# Tuning a helical minibinder against the toxin RelE

A loop methionine, with a binder tryptophan and isoleucine resting against it, marked the site in this design run. The target was RelE from Fibrobacter, the mRNA-degrading toxin of the RelBE toxin-antitoxin system, and the binder was an 84-residue helical protein. All structures and binding effects here were computed, not measured in a laboratory.

Target sequence: MVTTRRQKAPIMNENIDNLSKFDYIIKRYTVRITHKALKNLDKMPKPEQEKFFRLKTALETRGPEQPSFMNYSKLGMNMYHCHLSRKWVACWKNESGTLTIEVYYVGSRESAPYARH

Starting binder: DKYIRKKKRALNFVRRTIRRIFSSGNVSREFRIALLEFLGIFEEAYDNAVDWLAEGDDDDYEDIDKNFSNLLKYFRRILRKYLQ

Folding the sequences together gives this model.
Amino acid sequence: MVTTRRQKAPIMNENIDNLSKFDYIIKRYTVRITHKALKNLDKMPKPEQEKFFRLKTALETRGPEQPSFMNYSKLGMNMYHCHLSRKWVACWKNESGTLTIEVYYVGSRESAPYARH
Amino acid sequence: DKYIRKKKRALNFVRRTIRRIFSSGNVSREFRIALLEFLGIFEEAYDNAVDWLAEGDDDDYEDIDKNFSNLLKYFRRILRKYLQ
Repeated sequence: MVTTRRQKAPIMNENIDNLSKFDYIIKRYTVRITHKALKNLDKMPKPEQEKFFRLKTALETRGPEQPSFMNYSKLGMNMYHCHLSRKWVACWKNESGTLTIEVYYVGSRESAPYARH
Repeated sequence: DKYIRKKKRALNFVRRTIRRIFSSGNVSREFRIALLEFLGIFEEAYDNAVDWLAEGDDDDYEDIDKNFSNLLKYFRRILRKYLQ
């Protein structure tokens, strides 16, 4: 989906009440979720499912770097993770120069690809 | 919870600081956008901290403190870039 045809500019009016609503947020990335990650997501507790969908929205609008999420870090070139909660994590990747983000793992921290030691 | 109220005060400090900057006049479009984007990120970090504490019994605040410290460093970097 390309940018919306409408540009909201509450910033230009210095209306502070609109700051928390994100009225001017435009989706800039397509987020794809692998079949395996979707299956794991469906098995997770509802609060963590909701947190993941907040992460998905943030990825769509702000891209692959998500410092607002707990324990966010890069796992390597083009690869990222964060904790949705203490026991549940998400991992995603974004090839440089693309507007596509692939979530390749959502699930327990113990089973995460980076926890194989 | 006394700890989470401290974090809410940090959020309110950022909100007030941004309001003062907007009220000062002559704020460039780029600076306004950077401040509003940062505010959204920081508000989300606060919401995530609330969820994090509600999940556990322990007083492990280290992850939240690290996250907030890093974001406040980023805020100061934005301010240095755009304020003369």

Each variant was compared with the parent sequence it came from, meaning the best design up to that point. All substitutions were in the binder.

## E55D

Binder Glu55, in helix 2, lay against target Ser85 and Arg86, hydrogen-bonded to the Arg86 backbone and sat near the like-charged target Glu48. With aspartate there, computed binding went down. Asp55 kept only the unfavorable proximity to Glu48, probably because it was too short to reach the loop.

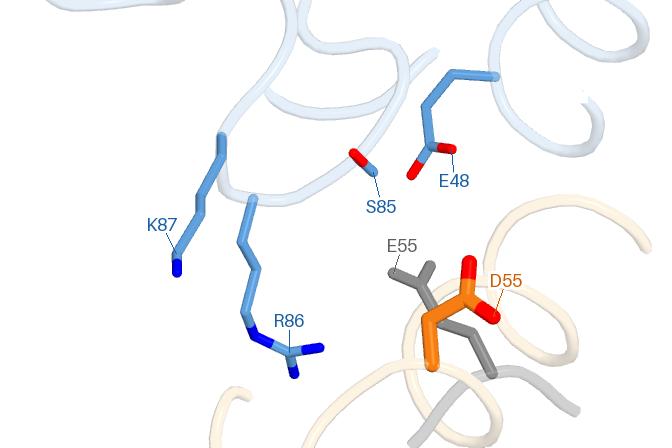
E55D near target Glu48, Ser85, Arg86 and Lys87, with the old side chain gray, the new one orange and target residues blue. Dashes in these pictures mark polar contacts in a single prediction; the text goes by what most predictions agree on, which may be fewer bonds.

## D63F

Binder Asp63, in helix 3, only grazed target Met70 and Asn71. Phenylalanine brought a large predicted loss. The binder could no longer be placed reliably, so crowding by the ring is only a guess.

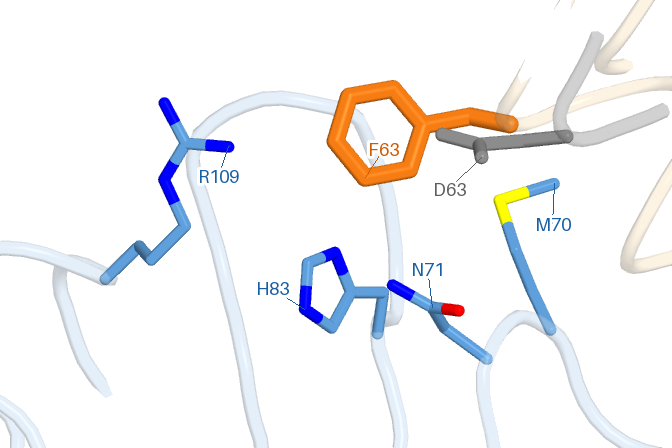
D63F beside target Met70, Asn71 and His83.

## F22H

Binder Phe22, in helix 1, had no consistent target contact. Histidine left computed binding about level. The binder shifted, with His22 replacing Arg19 against target Ile16. Binder Leu36 also reached target Ser20, and binder Asp57 paired with target Arg86, but these additions gave no net benefit, and the variant was set aside.

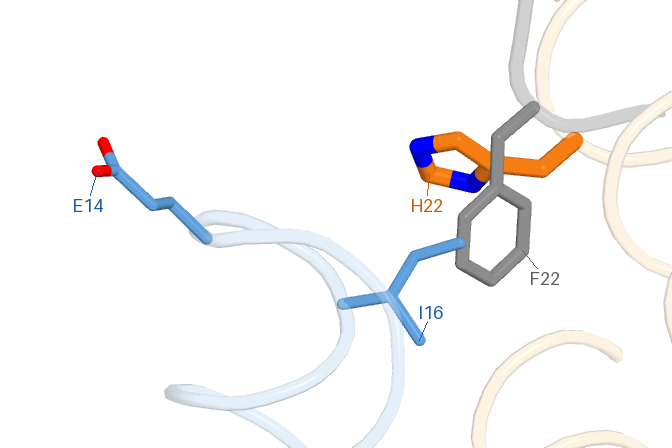
F22H with target Glu14 and Ile16.

## E44K

Binder Glu44, in helix 2, formed a salt bridge with target Arg62, hydrogen-bonded to target Ser68 and leaned on Ser68 and Phe69. On reversing its charge, the modelled interface deteriorated sharply. No dependable arrangement emerged, plausibly because lysine was repelled by target Arg54 and Arg62.

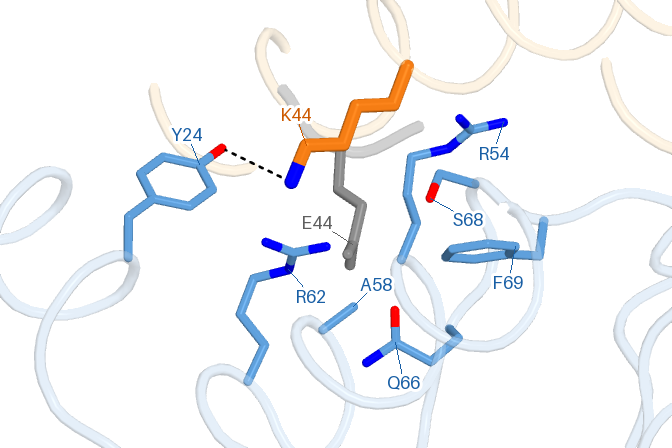
E44K among target Arg54, Arg62, Ser68 and Phe69.

## W52Y

Binder Trp52, in helix 2, spanned target Met70, His83, Ser85 and Arg86, and its backbone hydrogen-bonded to Arg86. Tyrosine was expected to hurt badly. The complex became too uncertain to read contacts from, suggesting that a single ring could not replace the broad indole.

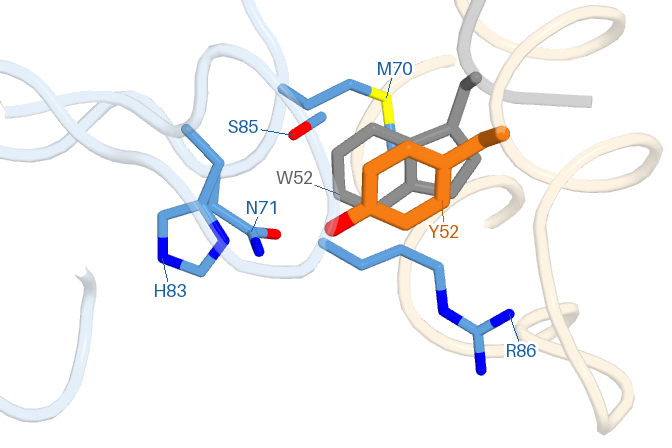
W52Y with target Met70, His83, Ser85 and Arg86.

## E44I

Isoleucine replaced binder Glu44, the partner of target Arg62, Ser68 and Phe69. Computed binding went far down, and the binder found no convincing placement. Isoleucine branches close to the backbone, which may have fitted this helical position poorly, though the charge was removed too.

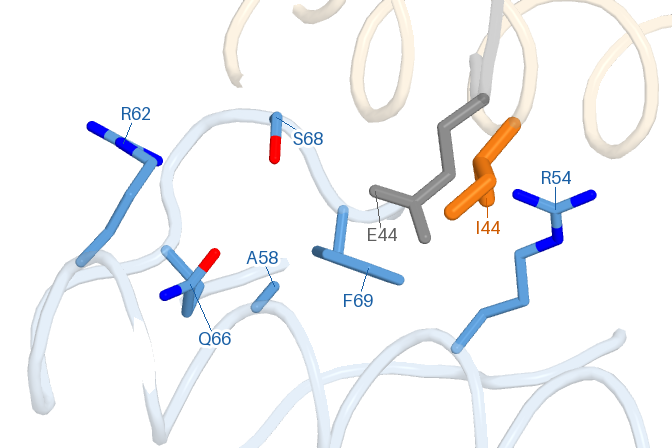
E44I facing target Arg54, Arg62, Ser68 and Phe69.

## D63Y

Binder Asp63, at the fringe of target Met70 and Asn71, became tyrosine. The predicted loss was large, with no trustworthy model of the complex. Since both aromatics behaved alike, either bulk was unwelcome or the aspartate mattered in a way its sparse contacts did not reveal.

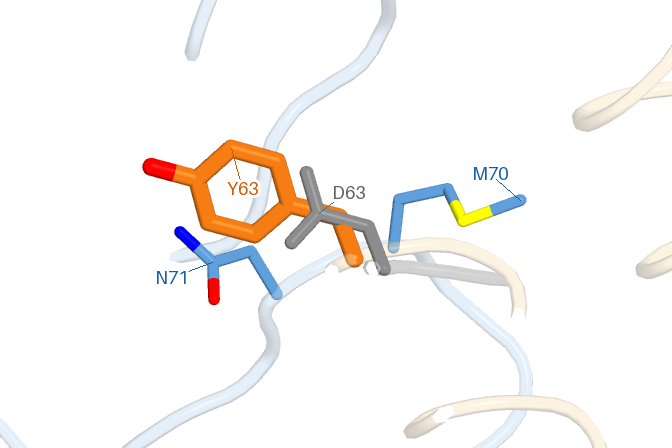
D63Y next to target Met70 and Asn71.

## G40D

Binder Gly40, in helix 2, made only glancing contact with target Phe22. With aspartate, the modelled interface improved, and this variant became the parent sequence. Asp40 just brushed target Tyr24 and Arg62, while binder Arg19 and Leu36 left target Ile16 and Leu19, respectively. The contacts explain little, but an acid may have complemented Arg62, and replacing flexible glycine may have steadied the helix.

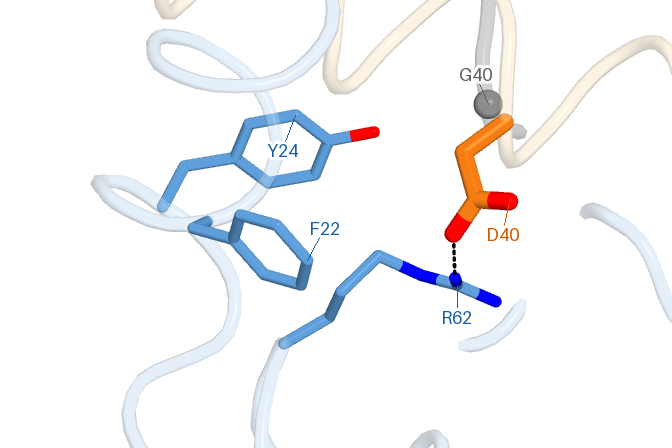
G40D with target Phe22, Tyr24 and Arg62.

## G56A, D59G and Y74R

Three substitutions came together. Binder Gly56, in a loop, skimmed target Arg86, whereas binder Asp59 in that loop and Tyr74 in helix 3 had no regular target partner. Computed binding went up, and all three were carried forward.

Ala56 nestled against target Arg86 and hydrogen-bonded to it through its own backbone. Gly59 stayed out of contact, Arg74 grazed target Pro67, and binder Glu55 lost its packing with target Ser85. The closer hold on Arg86 is a plausible cause, but no variant separated the three effects.

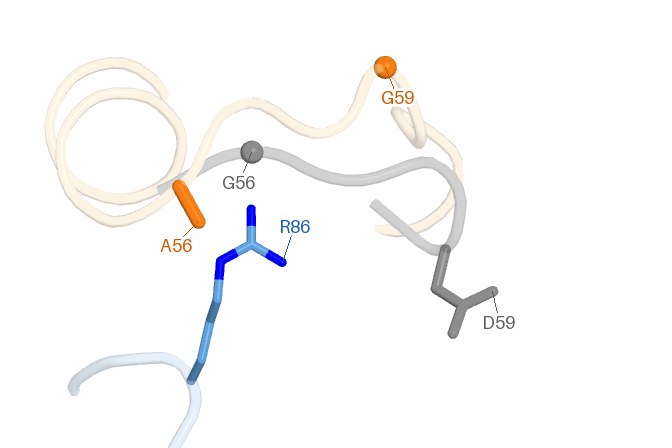
G56A and D59G with target Arg86.

## E55Y

Binder Glu55 still touched target Arg86 and bonded to its backbone, close to target Glu48. Substituting tyrosine gave a predicted loss. Tyr55 rested on target Ser85 instead, and the backbones of binder Trp52 and Ala56 also lost their hydrogen bonds to Arg86. As with aspartate, letting go of Arg86 seemed costly, even though the charge clash was gone this time.

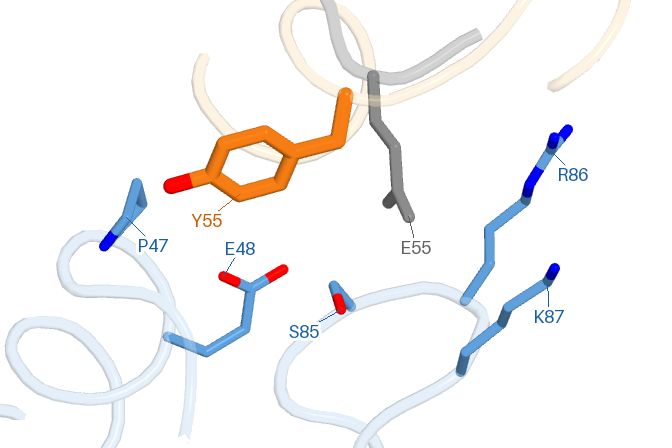
E55Y near target Glu48, Ser85 and Arg86.

## E44L

Binder Glu44, still salt-bridged to target Arg62 and touching Ser68 and Phe69, became leucine. Computed binding hardly moved, so the parent sequence stayed.

Leu44 lay against target Arg54, Ser68 and Phe69. Binder Asn48 switched its hydrogen bond from target Lys51 to Arg54, and binder Glu55 paired with Lys51. Binder Ile41 traded packing for a backbone hydrogen bond to target Ser68, while binder Asp40 lost a hydrogen bond it had by then formed to target Tyr24. The Arg62 salt bridge thus appeared replaceable. Leucine may have fitted better than isoleucine, although the two were tried in different parent sequences.

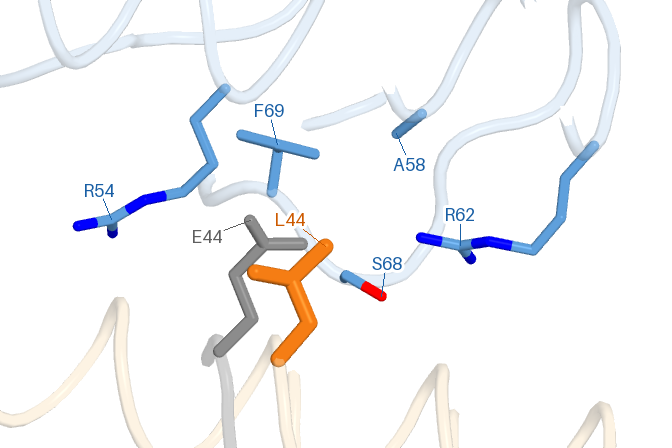
E44L among target Arg54, Arg62, Ser68 and Phe69.

## W52I

Isoleucine took the place of binder Trp52, which covered target Met70, His83, Ser85 and Arg86. The modelled interface deteriorated severely. Ile52 retained only Met70, and the binder shifted, separating its Asn48 and Asp51 from target Lys51. New contacts elsewhere, including a salt bridge from binder Glu55 to Lys51, did not compensate. Both replacements at this position pointed to a need for tryptophan's wide, flat surface.

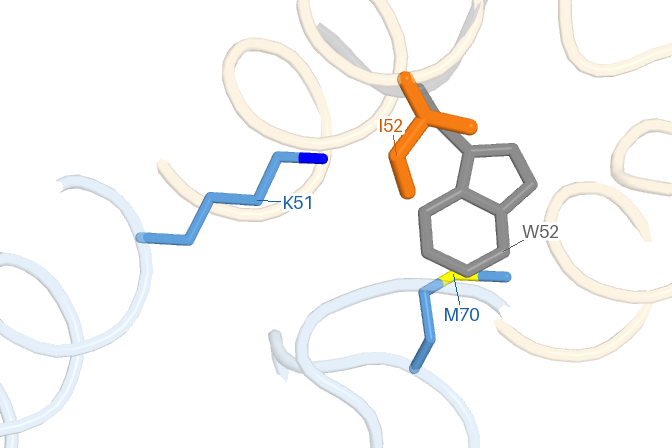
W52I with target Lys51 and Met70, the old binder overlaid on the new pose.

## N67V

Binder Asn67, in helix 3, hydrogen-bonded to the backbone of target Pro67. Valine produced a predicted gain and joined the parent sequence. Val67 settled against target Ser68 and Met70, although binder Asp40 lost its bond to target Tyr24 and binder Ile41 came off Ser68. Nonpolar cover for the methionine was probably worth more than the polar bonds, for which water competes.

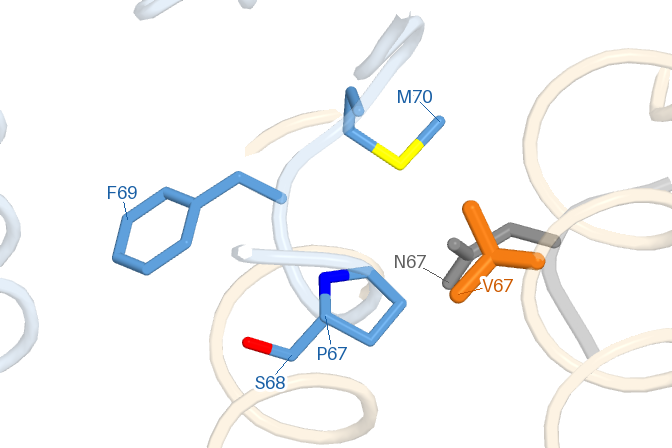
N67V against target Pro67, Ser68, Phe69 and Met70.

## L71F

Binder Leu71, in helix 3, sat on target Pro67. Enlarging it to phenylalanine was expected to hurt. The ring reached both Pro67 and Ser68 of the target, but the binder moved and its Val67 lost target Met70. The extra bulk likely pried apart the neighboring packing.

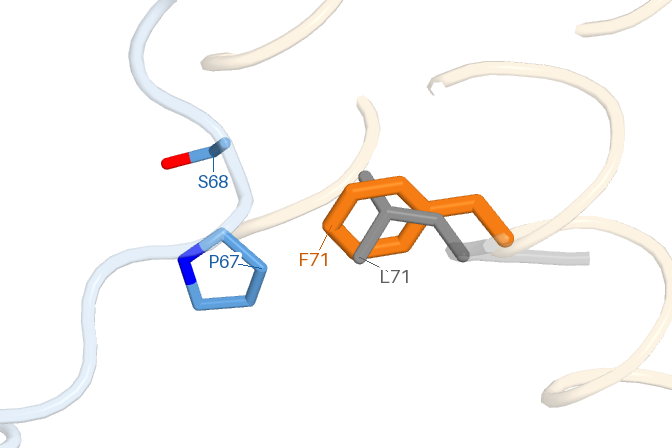
L71F beside target Pro67 and Ser68.

## R19L

Binder Arg19, in helix 1, by now only skirted target Met12 and Asn13. Leucine made little predicted difference and was not kept. It had no lasting target contact, consistent with a peripheral position.

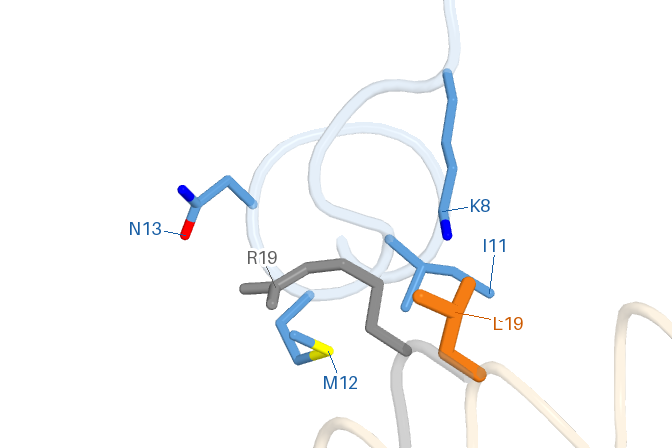
R19L with target Lys8, Ile11, Met12 and Asn13.

## R29N

Binder Arg29, in helix 2, formed a salt bridge with target Asp23. Computed binding was essentially unchanged with asparagine, and the parent sequence was retained. Asn29 found no steady target partner, so the bridge apparently added little, as is common for ion pairs exposed to water.

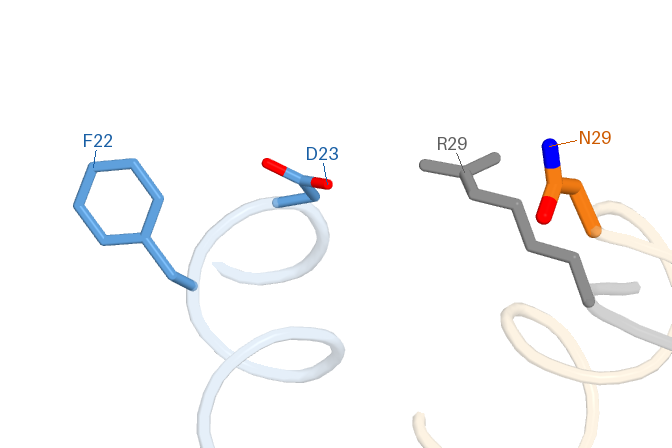
R29N near target Phe22 and Asp23.

## The final design and what RelE favored

The best design was the N67V variant, which also carried G40D, G56A, D59G and Y74R. Its computed binding was far above that of the start, and its interface was modelled with confidence.

Final binder: DKYIRKKKRALNFVRRTIRRIFSSGNVSREFRIALLEFLDIFEEAYDNAVDWLAEADDGDYEDIDKVFSNLLKRFRRILRKYLQ

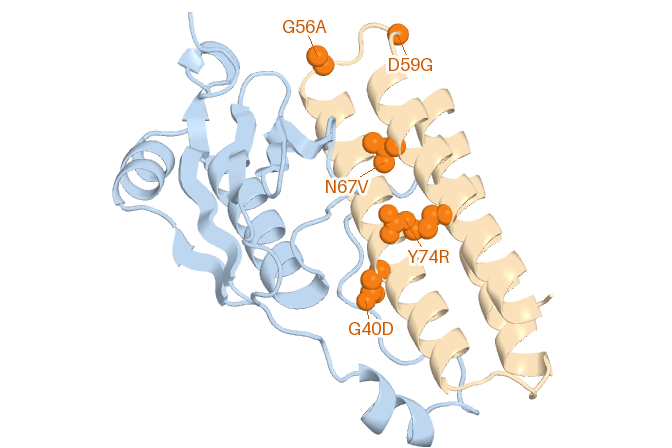
The final complex, with the target pale blue, the binder pale orange and side chains that differ from the start as orange spheres.

The predictions favored a binder holding two target stretches, Pro67 to Met70 and His83 to Arg86, with a tryptophan at binder position 52 bridging them. Around target Arg86, they favored a full-length glutamate at binder position 55 and backbone hydrogen bonds from Trp52 and Ala56, though the alanine was only tested as part of a group. Over target Pro67, Ser68 and Met70, the best model used the binder's aliphatic Ile64, Val67 and Leu71, while binder Asn48 and Asp51 supplied polar partners for target Lys51.

Near target Arg62, the predictions preferred aspartate to glycine at binder position 40 and accepted glutamate or leucine at 44. The substitutions tried at 19, 22 and 29 mattered little. The models argued against lysine or isoleucine at 44, smaller side chains at 52, aspartate or tyrosine at 55, aromatics at 63 and phenylalanine at 71.